A tryptophan on a helix stands out at this site on the target, a cobalamin-binding protein from Syntrophomonadaceae. A glutamate and a threonine flank it, and nearby lie a strand and a helical patch of small nonpolar residues.

Target sequence: MRQVKVLLAMTGLDPNNKRIRLLARSLKEAGGVEVYYSGMYKSLEENAAEAVKLQVDLVGLSIYTGLHLAVFPEMRQALDAAGGKHISLFGEGLIPAQDAAALVDQGAASAVFASTLPINTIIEWITTRPVS

Starting nanobody (VHH): QVQLQESGGGLVQAGGSLRLSCAASGRTSSLSAMGWFRQAPGKEREFVTAIFDGVVGGNYADSVKGRFTISRDNAKNTAYLQMNSLKPEDTAVYYCAGFDYSRRRYAEAPDYWGQGTQVTVSS

A model of the two together, with the target as the first chain:
Amino acid sequence: MRQVKVLLAMTGLDPNNKRIRLLARSLKEAGGVEVYYSGMYKSLEENAAEAVKLQVDLVGLSIYTGLHLAVFPEMRQALDAAGGKHISLFGEGLIPAQDAAALVDQGAASAVFASTLPINTIIEWITTRPVS
Amino acid sequence: QVQLQESGGGLVQAGGSLRLSCAASGRTSSLSAMGWFRQAPGKEREFVTAIFDGVVGGNYADSVKGRFTISRDNAKNTAYLQMNSLKPEDTAVYYCAGFDYSRRRYAEAPDYWGQGTQVTVSS
């Protein structure tokens, strides 16, 4: 069984990198996951191109700006345009539950994690591919 | 302890739909996630999907993305698997699974299994 590959990304000028950096470290420590962190101040198109280049399974998009209803559909479109239609997109950050539901219902994100959920919940979600 | 009971399996034509249910009973508050695995004849049991408590959305195997949807009714402690656009290769025994991450390391097998329900997709 191959390792799940994850690119952890932020939106443009969002300065709130504490949780996504903790997630990156925690995934690395948990093992069984190949983790990449794109860093701050990247465009959605740059993150999508990097995700496809790295052949990741997942992109995790961190957002605390309140722009999630626009950003997630745009990220989904950027991934699709770059050849990453198979790449699943999940979100974490300051995202109200009703907005999270709308994003999932329209297919803009596969899953959304509110900032109040423990980091372990995200790790568990990523690693829930046990061998039988 | 938690008990899981699947229902809704059966025979369906290719292109058709089925909805599986998994009712959980017992110490259901200990479940961090519920999900589905499947095992086709001569193959290893494989992950299909899971839904996590407090998380909006699900985690899906590549082979079922866009065709299968997992949901959960917390009041009934029941997970549902809506299977659309079924293909003969979806034929398998489908097992409900439960995860209690308070007691396990990452990437381990589910803590609880149902007895399985047969899904057969004819061409």

Every structure and outcome here is computed, and none comes from measurement. Numbering runs sequentially along each chain, not by an antibody scheme. Each candidate makes replacements in the template, the best binder so far, and target residues are marked as such.

## Candidate 1: Positions 52 and 54

Is proline in place of Phe52, with alanine in place of Gly54, likely to strengthen binding? In CDR2, Phe52 rests against target Glu124, Trp125 and Thr128, while Gly54 grazes target Leu117.

Prediction: No, it probably weakens it greatly. No reliable complex emerges. Losing the aromatic ring may cost packing, and either replacement could restrict the loop's shape.

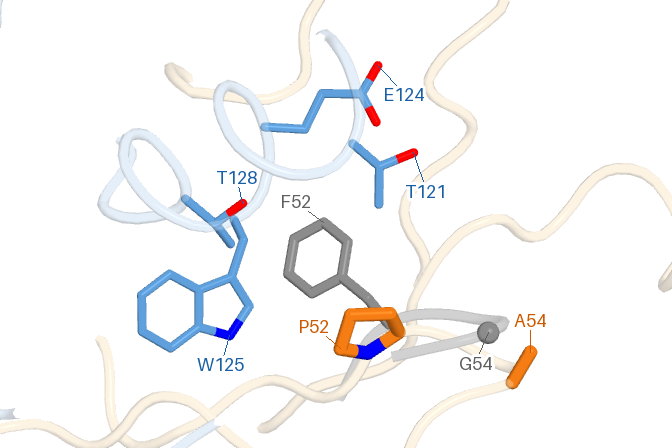
Pro52 and Ala54 overlaid on the template's pose near target Glu124, Trp125 and Thr128, with old side chains gray, new ones orange and target residues blue. The close-ups each come from a single predicted structure, whose polar contacts are dashed; some don't hold up in repeat predictions, and the text doesn't count them.

## Candidate 2: Two tryptophans

Does binding survive tryptophan in place of both Phe52 and Tyr101 intact? Phe52 meets target Trp125 and its neighbors; Tyr101, in CDR3, lies against target Glu124 and hydrogen-bonds to target Thr128.

Prediction: No, it weakens sharply. The binder's placement becomes uncertain. Both positions face the same helix, which may lack room for larger rings.

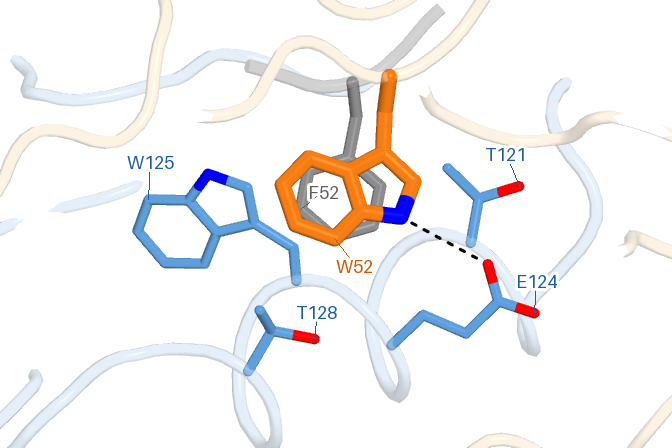
Tryptophan in place of Phe52, beside target Glu124, Trp125 and Thr128.

## Candidate 3: Positions 108 and 109

What is the effect on binding of phenylalanine in place of Glu108 and leucine in place of Ala109? In CDR3, Glu108 has no lasting target contact, and Ala109 only brushes target Val131.

Prediction: Neutral. Phe108 just reaches target Thr127, and Leu109 finds no steady partner. The added nonpolar surface probably buries too little to matter, so the template stays.

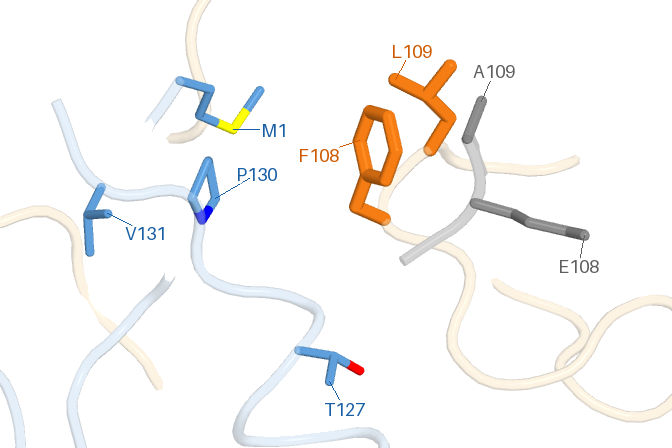
The new Phe108 and Leu109, with target Thr127, Pro130 and Val131.

## Candidate 4: Positions 56, 59, 99 and 101

Is binding likely to strengthen with isoleucine in place of Val56, glutamate in place of Asn59, leucine in place of Phe99 and alanine in place of Tyr101? In CDR2, Val56 covers target Ala100, Ala101 and Val104 and pairs backbones with target Val112, while Asn59 touches target Trp125 and hydrogen-bonds to its backbone. Both CDR3 residues contact target Thr128, and Tyr101 also meets target Glu124.

Prediction: No, it probably weakens severely. No dependable pose remains. Losing two rings and asparagine's hydrogen-bond donor could explain this, though no replacement is tested alone.

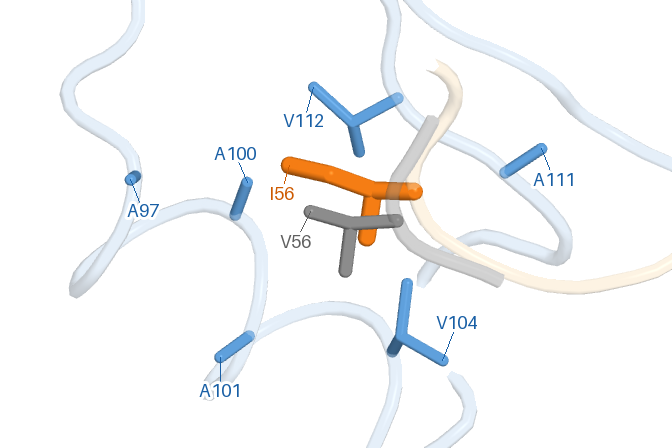
Isoleucine in place of Val56, overlaid on the template's pose near target Ala100, Ala101 and Val104.

## Candidate 5: Positions 56, 58, 101 and 107

Does binding survive threonine in place of Val56, alanine in place of Gly58, phenylalanine in place of Tyr101 and glycine in place of Ala107? Val56 covers the nonpolar patch, and Gly58 shares a backbone hydrogen bond with target Ser110. Tyr101 contacts target Glu124 and Thr128, and Ala107 skims target Thr127.

Prediction: Yes, and it improves. This candidate becomes the template. Thr56, shaped like valine, still contacts target Ala100 and Val104 and keeps the backbone bond to target Val112. Ala58 and Phe101 give up their predecessors' hydrogen bonds, though Phe101 stays against target Glu124, and Gly107 remains marginal. Binder Arg104 gains a salt bridge to target Glu124, which may outweigh the losses, but the credit belongs to the set.

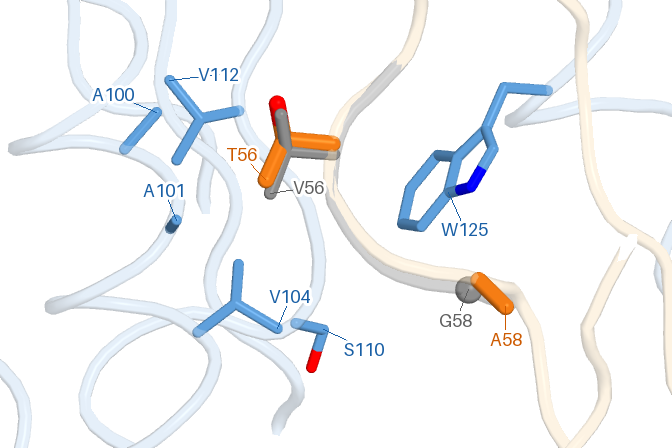
The new Thr56 and Ala58, with target Ala100, Val104, Ser110, Val112 and Trp125.

## Candidate 6: Positions 52, 56, 57 and 106

What is the effect of tyrosine in place of Phe52, isoleucine in place of Thr56, alanine in place of Gly57 and glutamate in place of Tyr106? Phe52 meets target Trp125, Thr56 covers the nonpolar patch, and Gly57 grazes target Val104, Ser110 and Ala111. Tyr106, in CDR3, spans target Ala30, Asn120, Ile123, Glu124 and Thr127.

Prediction: Strongly negative. The binder finds no convincing position. Among several possible causes, Glu106 removes a broad ring contact and brings negative charge toward target Glu124.

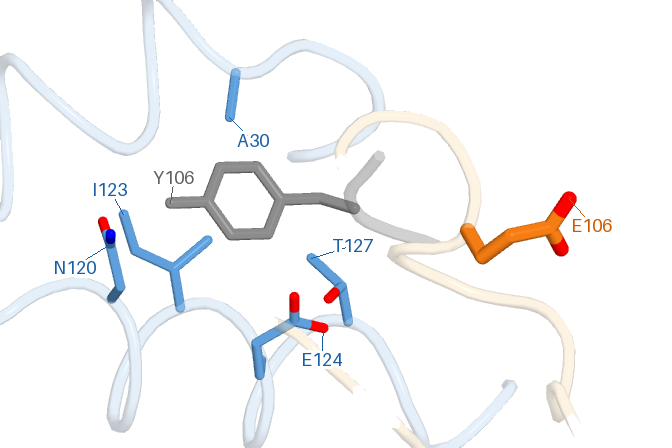
Glutamate in place of Tyr106, overlaid on the template's pose near target Asn120, Ile123 and Glu124.

## Candidate 7: Positions 52 and 56

Is leucine in place of Phe52, with glycine in place of Thr56, likely to strengthen binding? Phe52 lies against target Glu124, Trp125 and Thr128, and Thr56 against target Ala100 and Val104.

Prediction: No, it probably weakens it a great deal. New contacts cannot be assigned. Leucine lacks a flat face and glycine lacks a side chain, so both patches may lose packing.

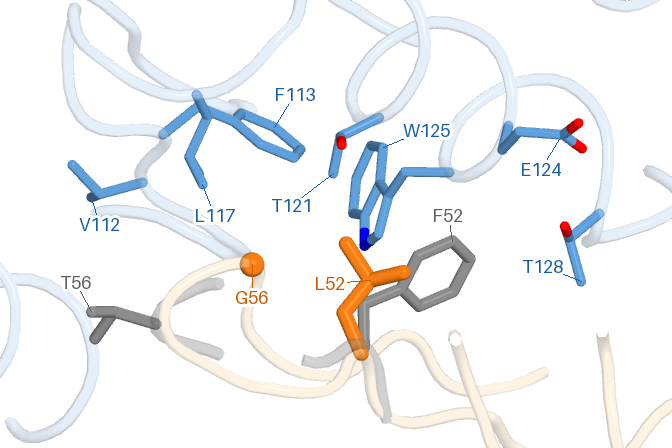
Leu52 and Gly56 overlaid on the template's pose, with target Val112, Glu124, Trp125 and Thr128.

## Candidate 8: Positions 56 and 99

Does binding survive isoleucine in place of Thr56 and tyrosine in place of Phe99 intact? Thr56 touches target Ala100 and Val104, and Phe99 leans on target Thr128.

Prediction: Yes, and it improves. Both replacements enter the template. Ile56 contacts target Ala100 and Ala101 and keeps the backbone bond to target Val112. Tyr99 only brushes target Thr128, which gains a hydrogen bond with binder Asn59. That bond or the altered packing may account for the improvement.

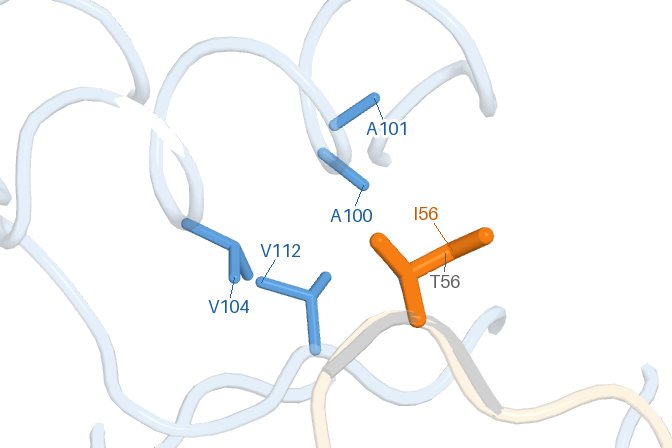
Isoleucine in place of Thr56, with target Ala100, Ala101, Val104 and Val112.

## Candidate 9: Two leucines

What is the effect on binding of leucine in place of both Ile56 and Gly57? Ile56 rests on target Ala100 and Ala101, and Gly57 skims target Val104, Ser110 and Ala111.

Prediction: Negative, by a wide margin. No trustworthy complex forms. A bulky side chain at 57 may push CDR2 off the target strand, and leucine's different branching may fit poorly at 56.

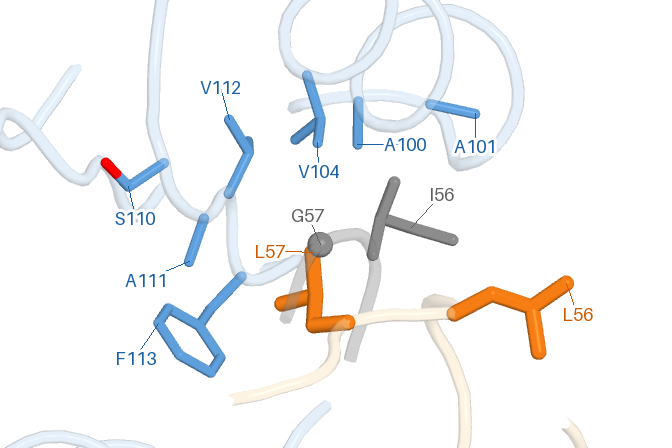
The new Leu56 and Leu57, with target Ala100, Val104, Ser110 and Val112.

## Candidate 10: Positions 52 and 106

Is methionine in place of Phe52, with glutamine in place of Tyr106, likely to strengthen binding? Phe52 sits by target Trp125, and Tyr106 covers target Ala30, Asn120, Ile123 and Glu124.

Prediction: No, it probably weakens it drastically. The interface is left undefined. Flexible chains are plausibly poor substitutes for rigid rings along this helix.

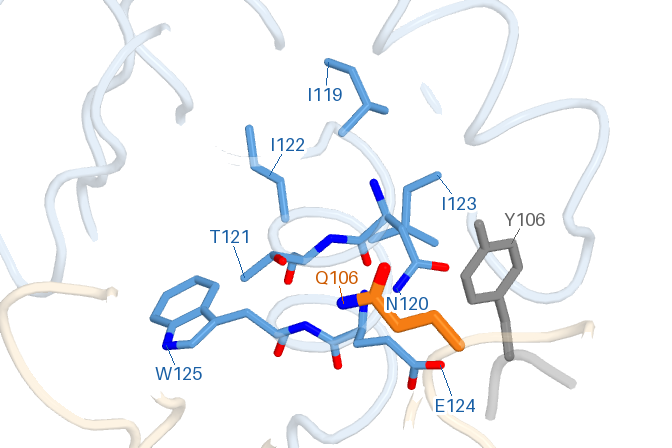
Glutamine in place of Tyr106, overlaid on the template's pose near target Asn120, Ile123 and Glu124.

## Candidate 11: Positions 57 and 106

Does binding survive tyrosine in place of Gly57 and histidine in place of Tyr106 intact? Gly57 lightly touches target Val104, Ser110 and Ala111, while Tyr106 covers target Ile123 and its surroundings.

Prediction: No, it weakens greatly. There is no reliable pose to inspect. Tyrosine may crowd position 57, and the smaller, more polar histidine may cover the helix less well.

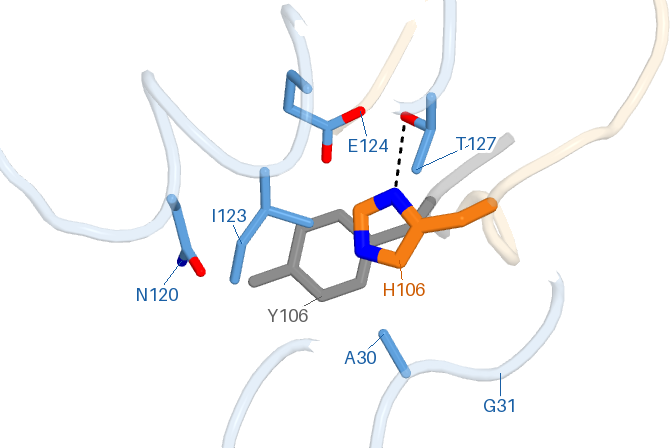
Histidine in place of Tyr106, with target Ala30, Asn120, Ile123 and Glu124.

## Candidate 12: Two hydroxyl groups

What is the effect of tyrosine in place of both Phe52 and Phe101? Both rings touch target Glu124, and Phe52 also meets target Trp125 and Thr128.

Prediction: Strongly negative. The binder cannot be placed with confidence. Since the starting design accommodates Tyr101, suspicion falls on Tyr52, whose hydroxyl may lack room or a hydrogen-bond partner.

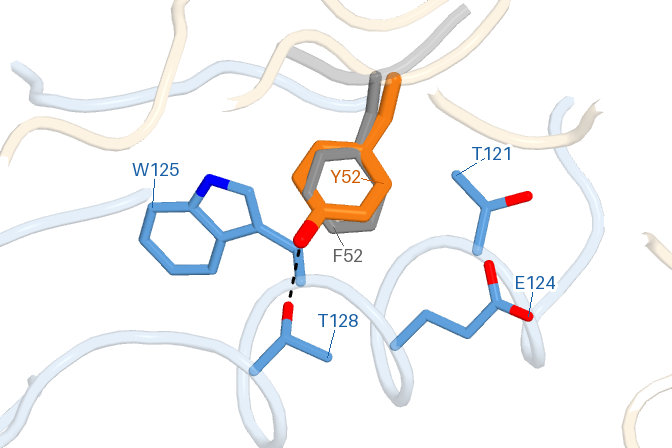
Tyrosine in place of Phe52, with target Thr121, Glu124, Trp125 and Thr128.

## Candidate 13: Tyrosine and proline

Is tyrosine in place of Phe52, with proline in place of Gly54, likely to strengthen binding? Phe52 nestles against target Trp125 and its neighbors, and Gly54 just reaches target Leu117.

Prediction: No, it probably weakens it severely. Again no clear complex emerges. The hydroxyl at 52 remains a suspect, though proline could also distort the loop.

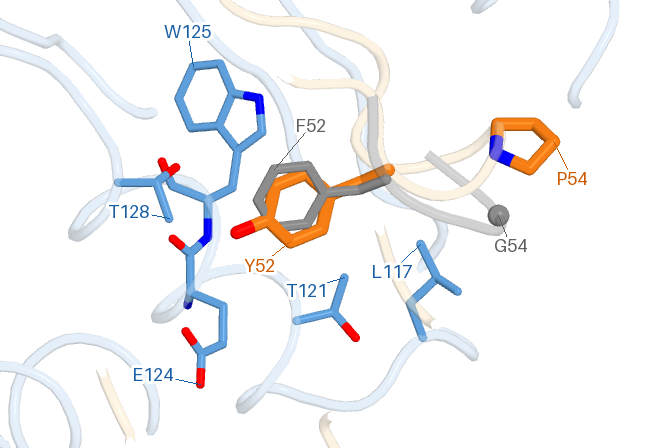
Tyr52 and Pro54 overlaid on the template's pose, with target Leu117, Glu124 and Trp125.

## Candidate 14: Two charges

Does binding survive lysine in place of Val55 and glutamate in place of Ile56 intact? In CDR2, Val55 contacts target Phe113, and Ile56 contacts target Ala100 and Ala101.

Prediction: No, it weakens sharply. The pose becomes unreliable. Charged groups shed water at a cost that these nonpolar surfaces probably cannot repay.

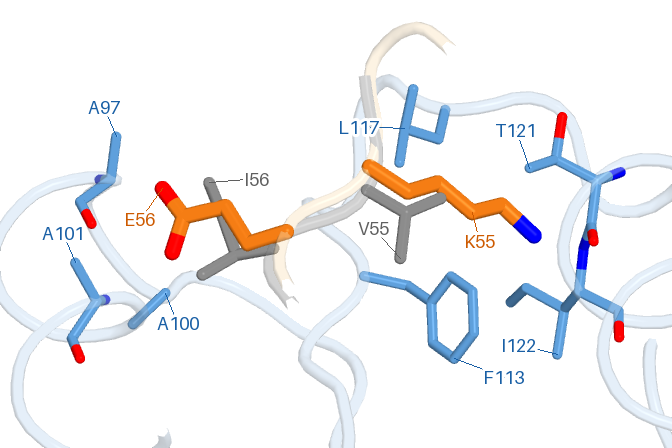
Lys55 and Glu56 overlaid on the template's pose, with target Ala100, Ala101 and Phe113.

## Candidate 15: Two serines

What is the effect on binding of serine in place of both Gly54 and Gly57? Gly54 grazes target Leu117, and Gly57 brushes target Val104, Ser110 and Ala111.

Prediction: Negative, and heavily so. No dependable interface remains, and such light contacts do not explain the loss. One or both positions may need glycine's backbone freedom or minimal size.

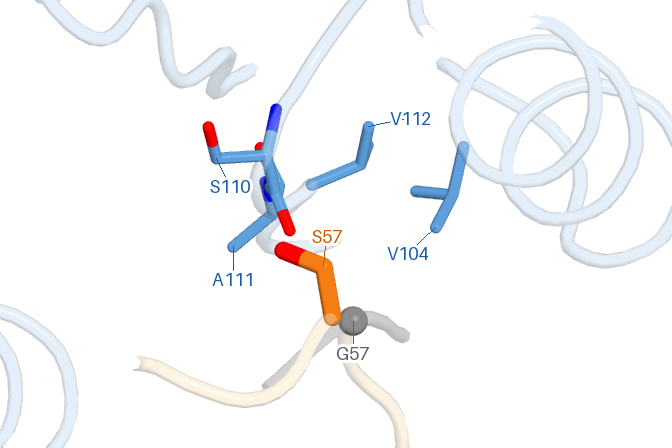
Serine in place of Gly57, overlaid on the template's pose near target Val104, Ser110 and Ala111.

## Candidate 16: Positions 56 and 111

Is threonine in place of Ile56, with asparagine in place of Asp111, likely to strengthen binding? Ile56 touches target Ala100 and Ala101, while Asp111, in CDR3, has no steady target partner.

Prediction: Yes, likely. Both replacements join the template. Thr56 keeps those contacts and the backbone bond to target Val112, and adds target Val104. Asn111 makes no lasting contact. Because the reverse swap at 56 accompanies a gain in candidate 8, threonine is not clearly superior, and removing the charge at 111 may help indirectly.

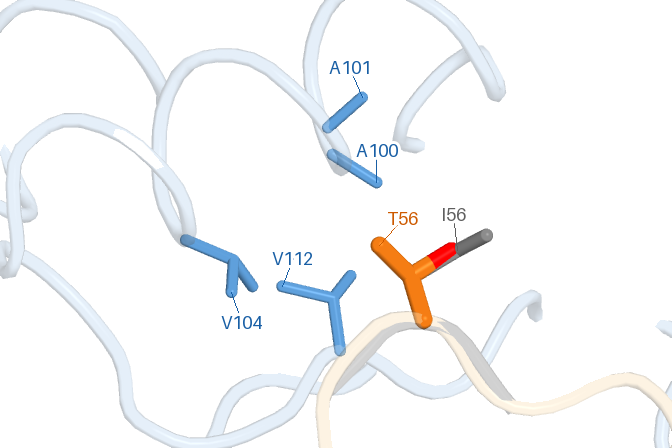
Threonine in place of Ile56, with target Ala100, Ala101, Val104 and Val112.

## Candidate 17: Positions 59 and 101

Does binding survive tyrosine in place of Asn59 and histidine in place of Phe101 intact? Asn59 touches target Trp125 and Arg129 and hydrogen-bonds to the tryptophan's backbone; Phe101 rests on target Glu124.

Prediction: No, it weakens greatly. The binder has no convincing placement. Tyrosine probably cannot reproduce the short amide's bond, and histidine may pack less well than phenylalanine.

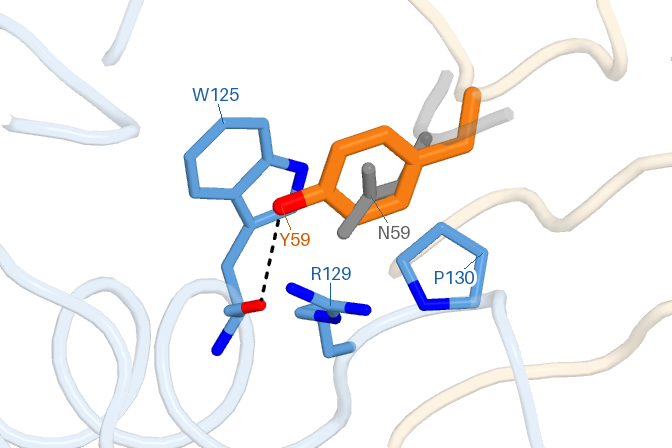
Tyrosine in place of Asn59, with target Trp125, Arg129 and Pro130.

## What this target wants

The best design is candidate 16, which carries Thr56, Ala58, Tyr99, Phe101, Gly107 and Asn111. It is predicted to be far better than the starting nanobody, with moderate confidence in its interface.

Final sequence: QVQLQESGGGLVQAGGSLRLSCAASGRTSSLSAMGWFRQAPGKEREFVTAIFDGVTGANYADSVKGRFTISRDNAKNTAYLQMNSLKPEDTAVYYCAGYDFSRRRYGEAPNYWGQGTQVTVSS

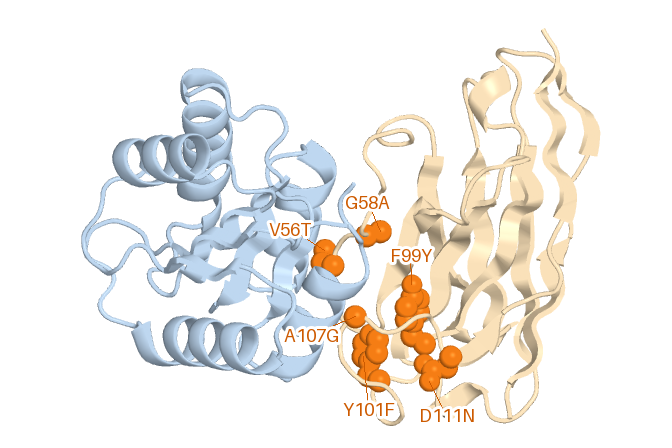
The whole final complex, with the target pale blue, the binder pale orange and side chains that differ from the start as orange spheres.

Replacements always come in groups here, so preferences at single positions are inferences. Along the helix bearing target Trp125, the predictions favor aromatic binder residues: phenylalanine at 52, tyrosine at 106, and either at 99 and 101. They also favor binder Asn59 bonding to the tryptophan's backbone and binder Arg104 pairing with target Glu124. Framework residues Phe47, Tyr60 and Lys65 add contacts around target Arg129 and Ser88, but are never varied.

On the nonpolar patch and strand, the predictions favor binder Val55 against target Phe113, and an uncharged, beta-branched residue at 56, such as threonine or isoleucine, whose backbone pairs with target Val112. They argue against charges at binder positions 55 and 56, against replacing Gly54, Gly57, Asn59 or Tyr106, and against altering Phe52, even by one hydroxyl group.